Designing a minibinder against a Thermofilum exosome protein

This site on an exosome protein from Thermofilum mixes nonpolar side chains with acidic and basic ones. A binder has to cover the nonpolar surface while keeping its own charges compatible with those nearby. All structures and outcomes here are computational predictions, not measurements, with each effect judged from the modelled interface.

Target sequence: MSRGRRVVEERPKTLWSSSTATRVELSCSAHATEDEGKVLTALLNIIPESLREQYASAVETTRTMGYHGNPITIYRLVVEGPDANEIFKHIALSLGEEDRKYIESTLSSRLERCRLYIRVSKQWAYLRRLKVYEGDDVIRIVFTLRRGRVA

Starting binder, 76 residues: QEEIEREFYYYDPELKKVVKVILSKKGIRILGASKKDQEKIKKKLKKFYKEFLKMLKNPKKLDEKEFKKLLKKLNQ

Predicted complex (target, then binder):
């Protein structure tokens, strides 16, 4: 965006309008007592519905032990190429205005080089709502962005 | 022949939920859904299951990487 021009007002460029994602990694953990299907549903609800059938079988599962020996399962989905950008656009449209502004206002702590880190509530994702949440029970979203100007 | 099981996660767009599907010669098992929903999903997977059974009859296609190729066709 050229600063100082007032003849024709362009739309403000933002993180969401000026960036293209080339890769996204989604991950979350589940305790042994959690329902696997519900956790995976929450994870897949992050991506557009049109992609969920395609990517459900691509989710990688790692079973491990937590620090105190409690079993946990880690679910990870990596999407590359144009579909990653579709997910990025979907998230931009699905976030509430407050959450979009919050991410933009805290961008210095979320954007490292070309990687954007976002955390959303796992519980709200299960209910098909996308809400930024900075607690422990989250779905972690990491976008690799191709550079554009961030306003 | 040895009993071969293959499993994968399936997202059902009508139910809007993920289930685990387990395939073997004995049939399709669905985990994470009601009996009613399991029967609906089994009907949707009937053609895929026939392809799975055909794969099992070919000794050259018993490797798990061949099953992953078959899964990609389901998702196309």

The binder's first two strands face the target's helical residues around Leu40 and Leu44, and its second helix reaches target Gln54 and Ser57. Each round makes substitutions in the current lead, initially the starting binder, and is compared with it.

Round 1. Lys16Glu is expected to reduce affinity sharply. On the binder's second strand, Lys16 forms a salt bridge with target Glu49 and rests against target Arg128. The variant cannot be placed reliably, but putting one carboxylate near another plausibly turns attraction into repulsion.

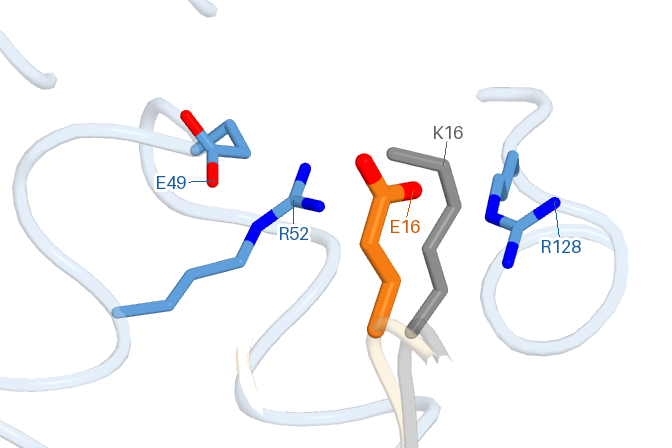
Lys16Glu near target Glu49, Arg52 and Arg128, with the old side chain gray, the new one orange and target residues blue. Each close-up shows one of several predicted models, with close polar atoms joined by dashes; the text goes by what most predictions agree on, which may be fewer bonds.

Round 2. Lys17Gln with Asn75Asp underperforms badly in silico. Binder Lys17 only grazes target Thr41, whereas Asn75, in the second helix, hydrogen bonds to target Ser57 and the Gln54 backbone. Aspartate lacks the amide donor, a possible cause, but the binding mode is uncertain and neither substitution is tested alone.

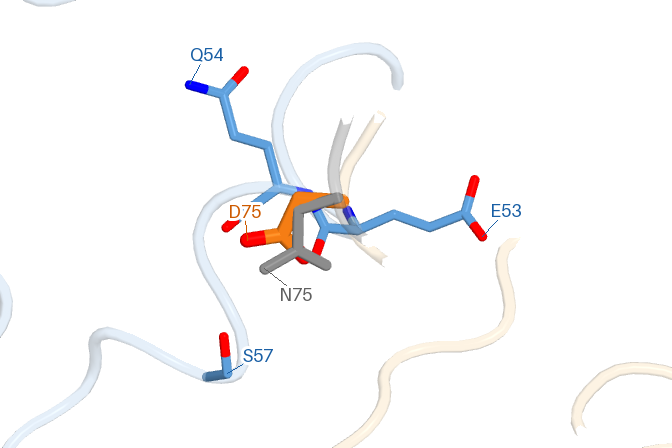
Asn75Asp, laid onto the earlier design's pose, with target Glu53, Gln54 and Ser57.

Round 3. Val18Pro with Asn75Lys leaves predicted affinity about unchanged. Proline, on the second strand, keeps contact with target Leu40 and Leu44 but loses the backbone hydrogen bond to Thr41. Lys75 lies against target Gln54 without asparagine's hydrogen bonds. A new backbone pairing between binder Tyr9 and target Ser57 may offset these losses. The current lead stays.

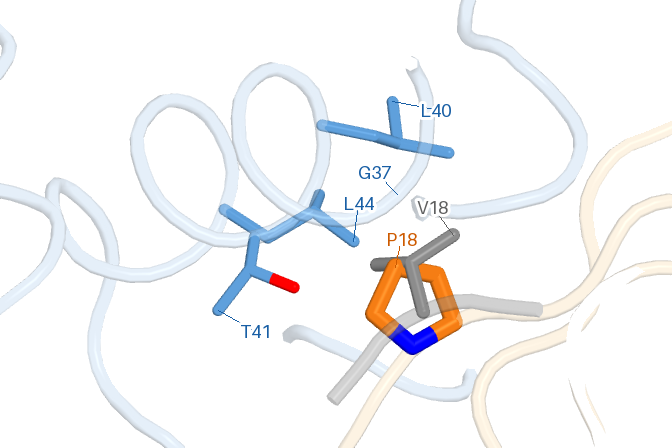
Val18Pro with target Gly37, Leu40, Thr41 and Leu44.

Round 4. With Tyr9Leu, predicted affinity is much lower. Tyr9, on the first strand, covers target Leu40 and hydrogen bonds to Glu36. Leucine offers no polar group and has a different shape, and the model finds no dependable placement for the variant. Nonpolar character alone appears insufficient here.

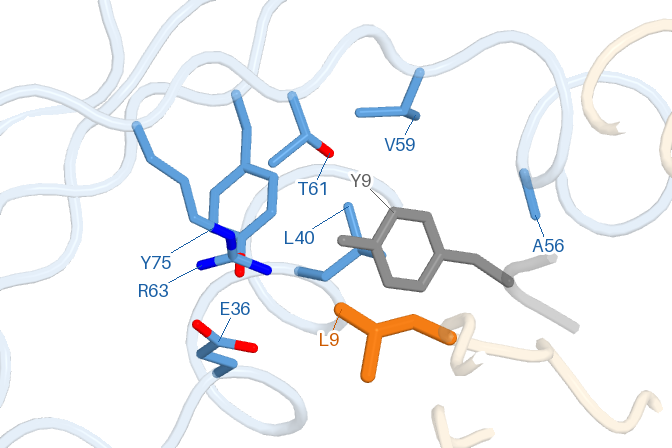
Tyr9Leu with target Glu36, Leu40, Ala56 and Val59.

Round 5. The combination of Tyr9Asn, Tyr10Phe and Asn75Lys is expected to hurt. Asn9 still touches target Leu40 but no longer reaches Glu36, and Lys75 gives up the hydrogen bonds to target Gln54 and Ser57. Binder position 10 is peripheral with either ring. The cost cannot be assigned to one substitution.

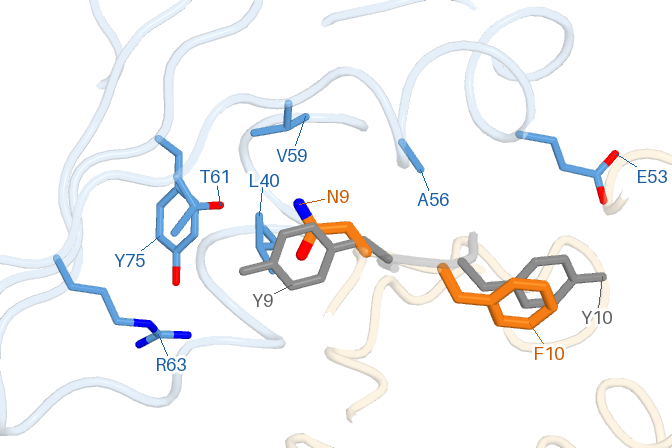
Tyr9Asn and Tyr10Phe with target Leu40, Glu53, Ala56 and Val59.

Round 6. Tyr9His with Leu31Ile outperforms in silico and becomes the current lead. Histidine preserves the hydrogen bond to target Glu36 and the packing on Leu40 with a smaller ring. Binder position 31, on the third strand, has no persistent target contact before or after. The contacts do not explain the gain.

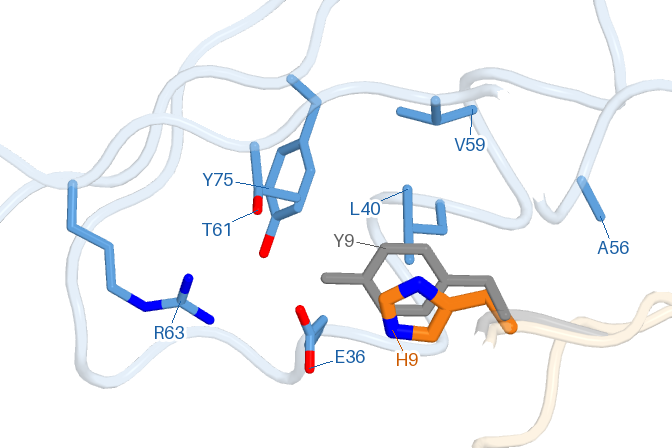
Tyr9His with target Glu36, Leu40, Ala56 and Val59.

Round 7. Predicted affinity falls steeply with Tyr11Trp, Pro13Arg and Val18Ser. Binder Tyr11 lies against target Leu44, Arg52 and Glu53, the loop residue Pro13 meets Glu53, and Val18 covers Leu40 and Leu44. A bulkier ring, a more flexible loop or a hydroxyl against the leucines could each be responsible, and the variant's position is unresolved.

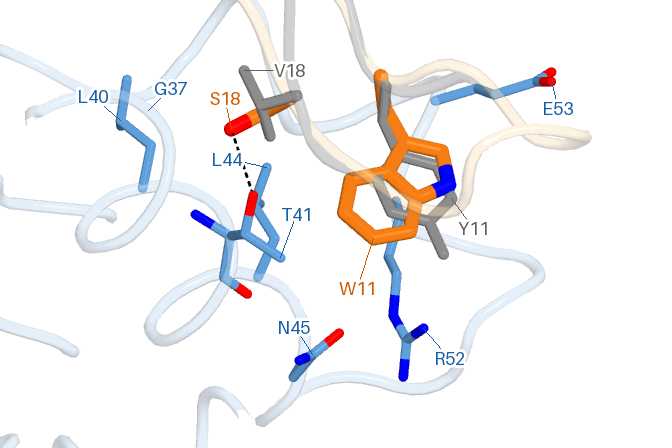
Tyr11Trp and Val18Ser with target Leu40, Thr41, Leu44, Arg52 and Glu53.

Round 8. His9Val is expected to enhance affinity, and it is carried forward. Valine gives up the hydrogen bond to target Glu36 but nestles against Leu40, Ala56 and Val59, while its backbone pairs with that of Ser57. Binder Glu7 gains a salt bridge to target Arg63, and Tyr11 shifts its hydrogen bond from target Arg52 to Glu49. A compact, beta-branched residue favors strand geometry and probably seats the first strand better.

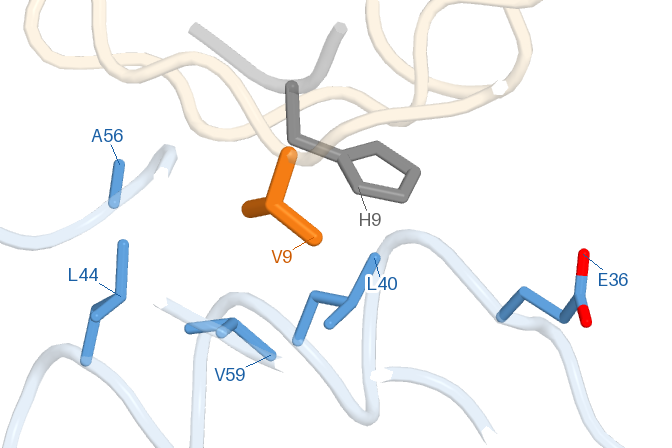
His9Val with target Glu36, Leu40, Leu44, Ala56 and Val59.

Round 9. Glu7Tyr lowers predicted affinity. The first strand's salt bridge to target Arg63 disappears, and tyrosine finds no lasting contact in exchange. This single substitution suggests that the charge pair contributes.

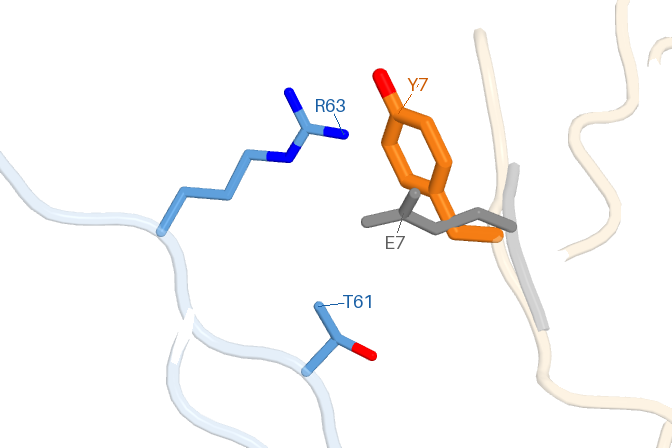
Glu7Tyr with target Thr61 and Arg63.

Round 10. Glu7Asp with Leu71Tyr is expected to hurt considerably, and its modelled placement is unreliable. Aspartate keeps the charge but may be too short to reach target Arg63. In the second helix, tyrosine may crowd target Ser57, where Leu71 sits. The two effects cannot be separated.

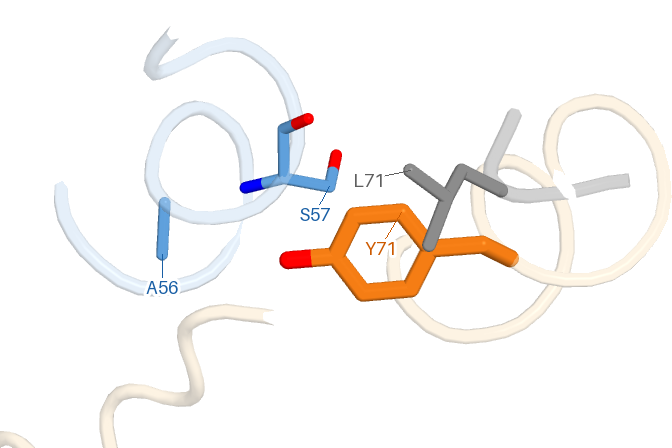
Leu71Tyr with target Ala56 and Ser57.

Round 11. Val9Asn underperforms in silico. Asparagine retains the backbone hydrogen bond to target Ser57 and the Leu40 contact, but loses Ala56 and Val59. The salt bridge from binder Glu7 to target Arg63 also goes. Backbone pairing alone seems insufficient without a side chain that fits the nonpolar patch.

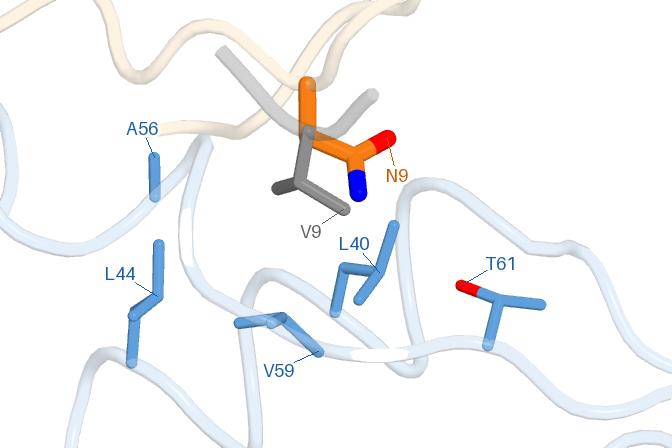
Val9Asn with target Leu40, Leu44, Ala56 and Val59.

Round 12. Ile31Val makes no appreciable difference in silico and is not retained. Binder Ile31 merely brushes target Glu36 and valine has no regular contact, consistent with a position at the margin of the site.

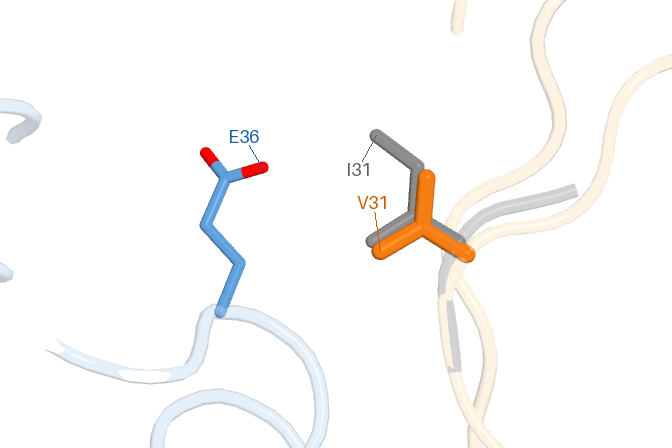
Ile31Val with target Glu36.

Round 13. For Lys20Ile with Gly32Thr, predicted affinity is far lower. Isoleucine cannot reproduce the salt bridge from Lys20, on the second strand, to target Glu36. Threonine adds bulk to a binder loop that skims target Gly37. Either could matter, and no trustworthy complex emerges to distinguish them.

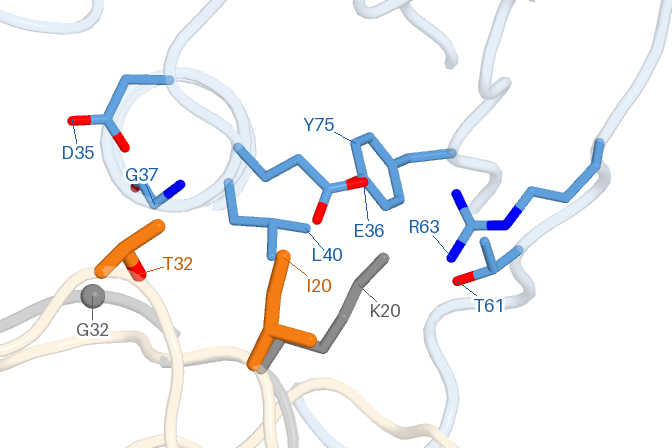
Lys20Ile and Gly32Thr, laid onto the earlier design's pose, with target Asp35, Glu36, Gly37, Leu40 and Arg63.

Round 14. Val9Ile with Pro13Asn performs about as well as the current lead in silico and does not replace it. Isoleucine keeps valine's contacts with target Leu40, Ala56, Val59 and the Ser57 backbone, while Asn13 loosens the loop's contact with target Glu53. Given the leucine result, albeit in an earlier background, branching near the backbone may be what suits position 9.

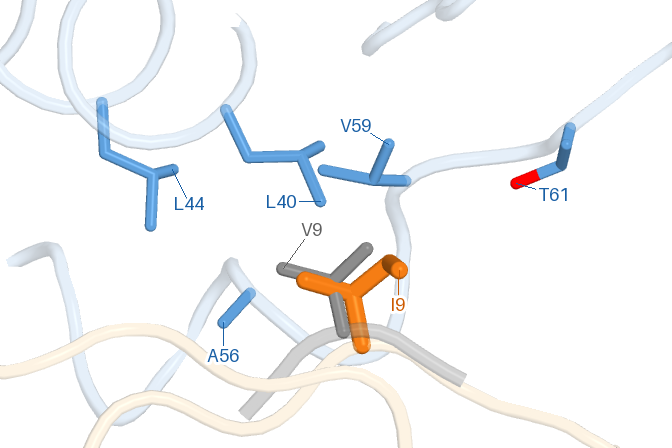
Val9Ile with target Leu40, Leu44, Ala56 and Val59.

Round 15. Together, Tyr10Phe, Ile31Leu and Lys68Tyr are expected to reduce affinity greatly. Binder positions 10 and 31 have little target contact either way, but Tyr68, in the second helix, abandons lysine's salt bridge to target Glu60. That is the clearest loss, although it is not isolated and may not explain so large a drop.

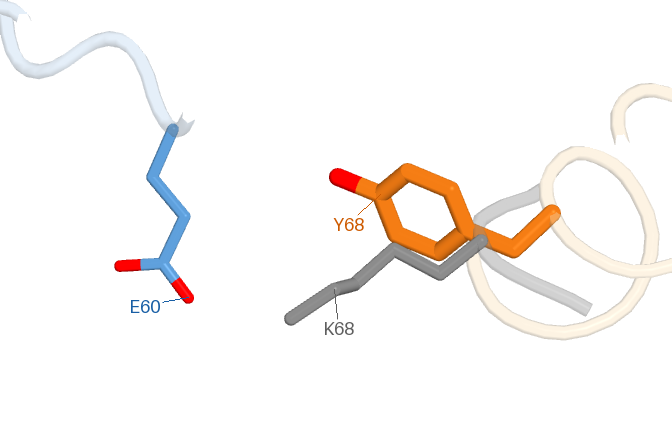
Lys68Tyr with target Glu60.

Round 16. Glu2Ser, Val9Tyr and Lys20Arg underperform by a wide margin in silico. Binder position 2 stays clear of the target, and Arg20 maintains the salt bridge to target Glu36. Tyr9 hydrogen bonds to target Thr61 but forfeits Ala56, Val59 and the Ser57 backbone pairing. The salt bridges from binder Glu7 and Lys68 also vanish, suggesting that the large ring may displace the binder.

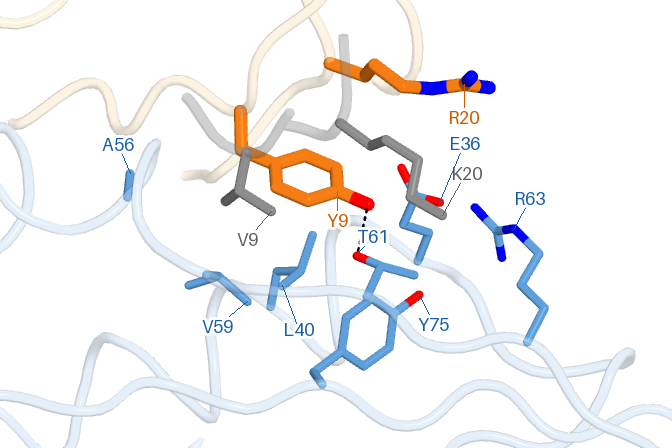
Val9Tyr and Lys20Arg with target Glu36, Leu40, Val59, Thr61 and Arg63.

Round 17. Predicted affinity is higher with Lys16Gly, Val18Ala and Lys20Arg, giving a new current lead. Gly16 drops the salt bridge to target Glu49, so round 1 probably reflects the added negative charge more than the missing lysine. Ala18 touches target Leu40 and restores the backbone hydrogen bond to Thr41. Arg20 keeps the Glu36 salt bridge and adds a hydrogen bond to target Thr61, despite lying near Arg63. Binder Tyr11 regains target Leu44 and its bond to Arg52. Smaller side chains may let the second strand settle closer, but the credit belongs to the set.

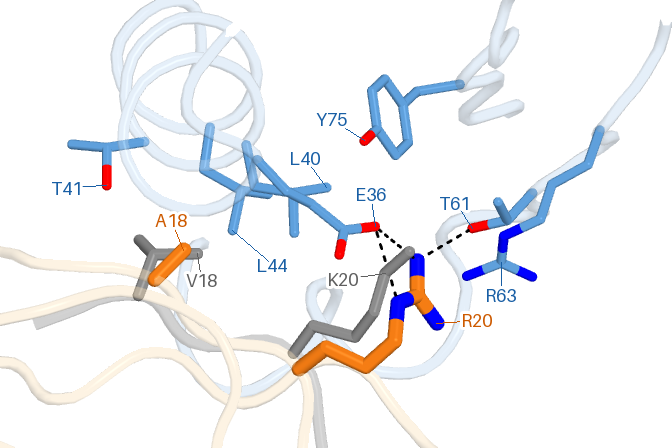
Lys20Arg and Val18Ala with target Glu36, Leu40, Thr41, Leu44, Thr61 and Arg63.

The best design overall comes from round 17 and carries Tyr9Val, Lys16Gly, Val18Ala, Lys20Arg and Leu31Ile. Its interface is modelled with confidence, and it far outperforms the starting binder in silico.

Final sequence: QEEIEREFVYYDPELGKAVRVILSKKGIRIIGASKKDQEKIKKKLKKFYKEFLKMLKNPKKLDEKEFKKLLKKLNQ

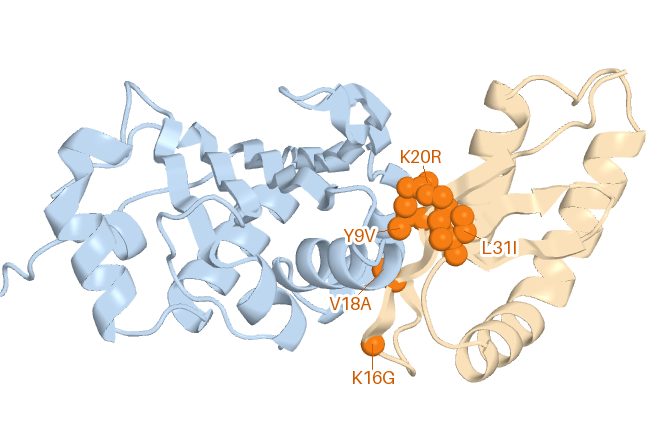
The whole final complex, with the target pale blue, the binder pale orange and side chains that differ from the start as orange spheres.

For this target, the predictions favor a beta-branched nonpolar residue, valine or isoleucine, at binder position 9, fitted against target Leu40, Ala56 and Val59 with its backbone paired to Ser57. They also favor glutamate at binder position 7, opposite target Arg63. With less certainty, because the evidence comes from combined substitutions, they favor a long basic side chain at position 20 for target Glu36, small residues at 16 and 18, and keeping Tyr11 against target Leu44, Arg52 and Glu53. Binder Leu71 and Asn75 complete the interface at target Ser57 and Gln54. The predictions argue against leucine, asparagine or tyrosine at binder position 9, a negative charge at 16 near target Glu49, and trading the charge at 7 for an aromatic ring.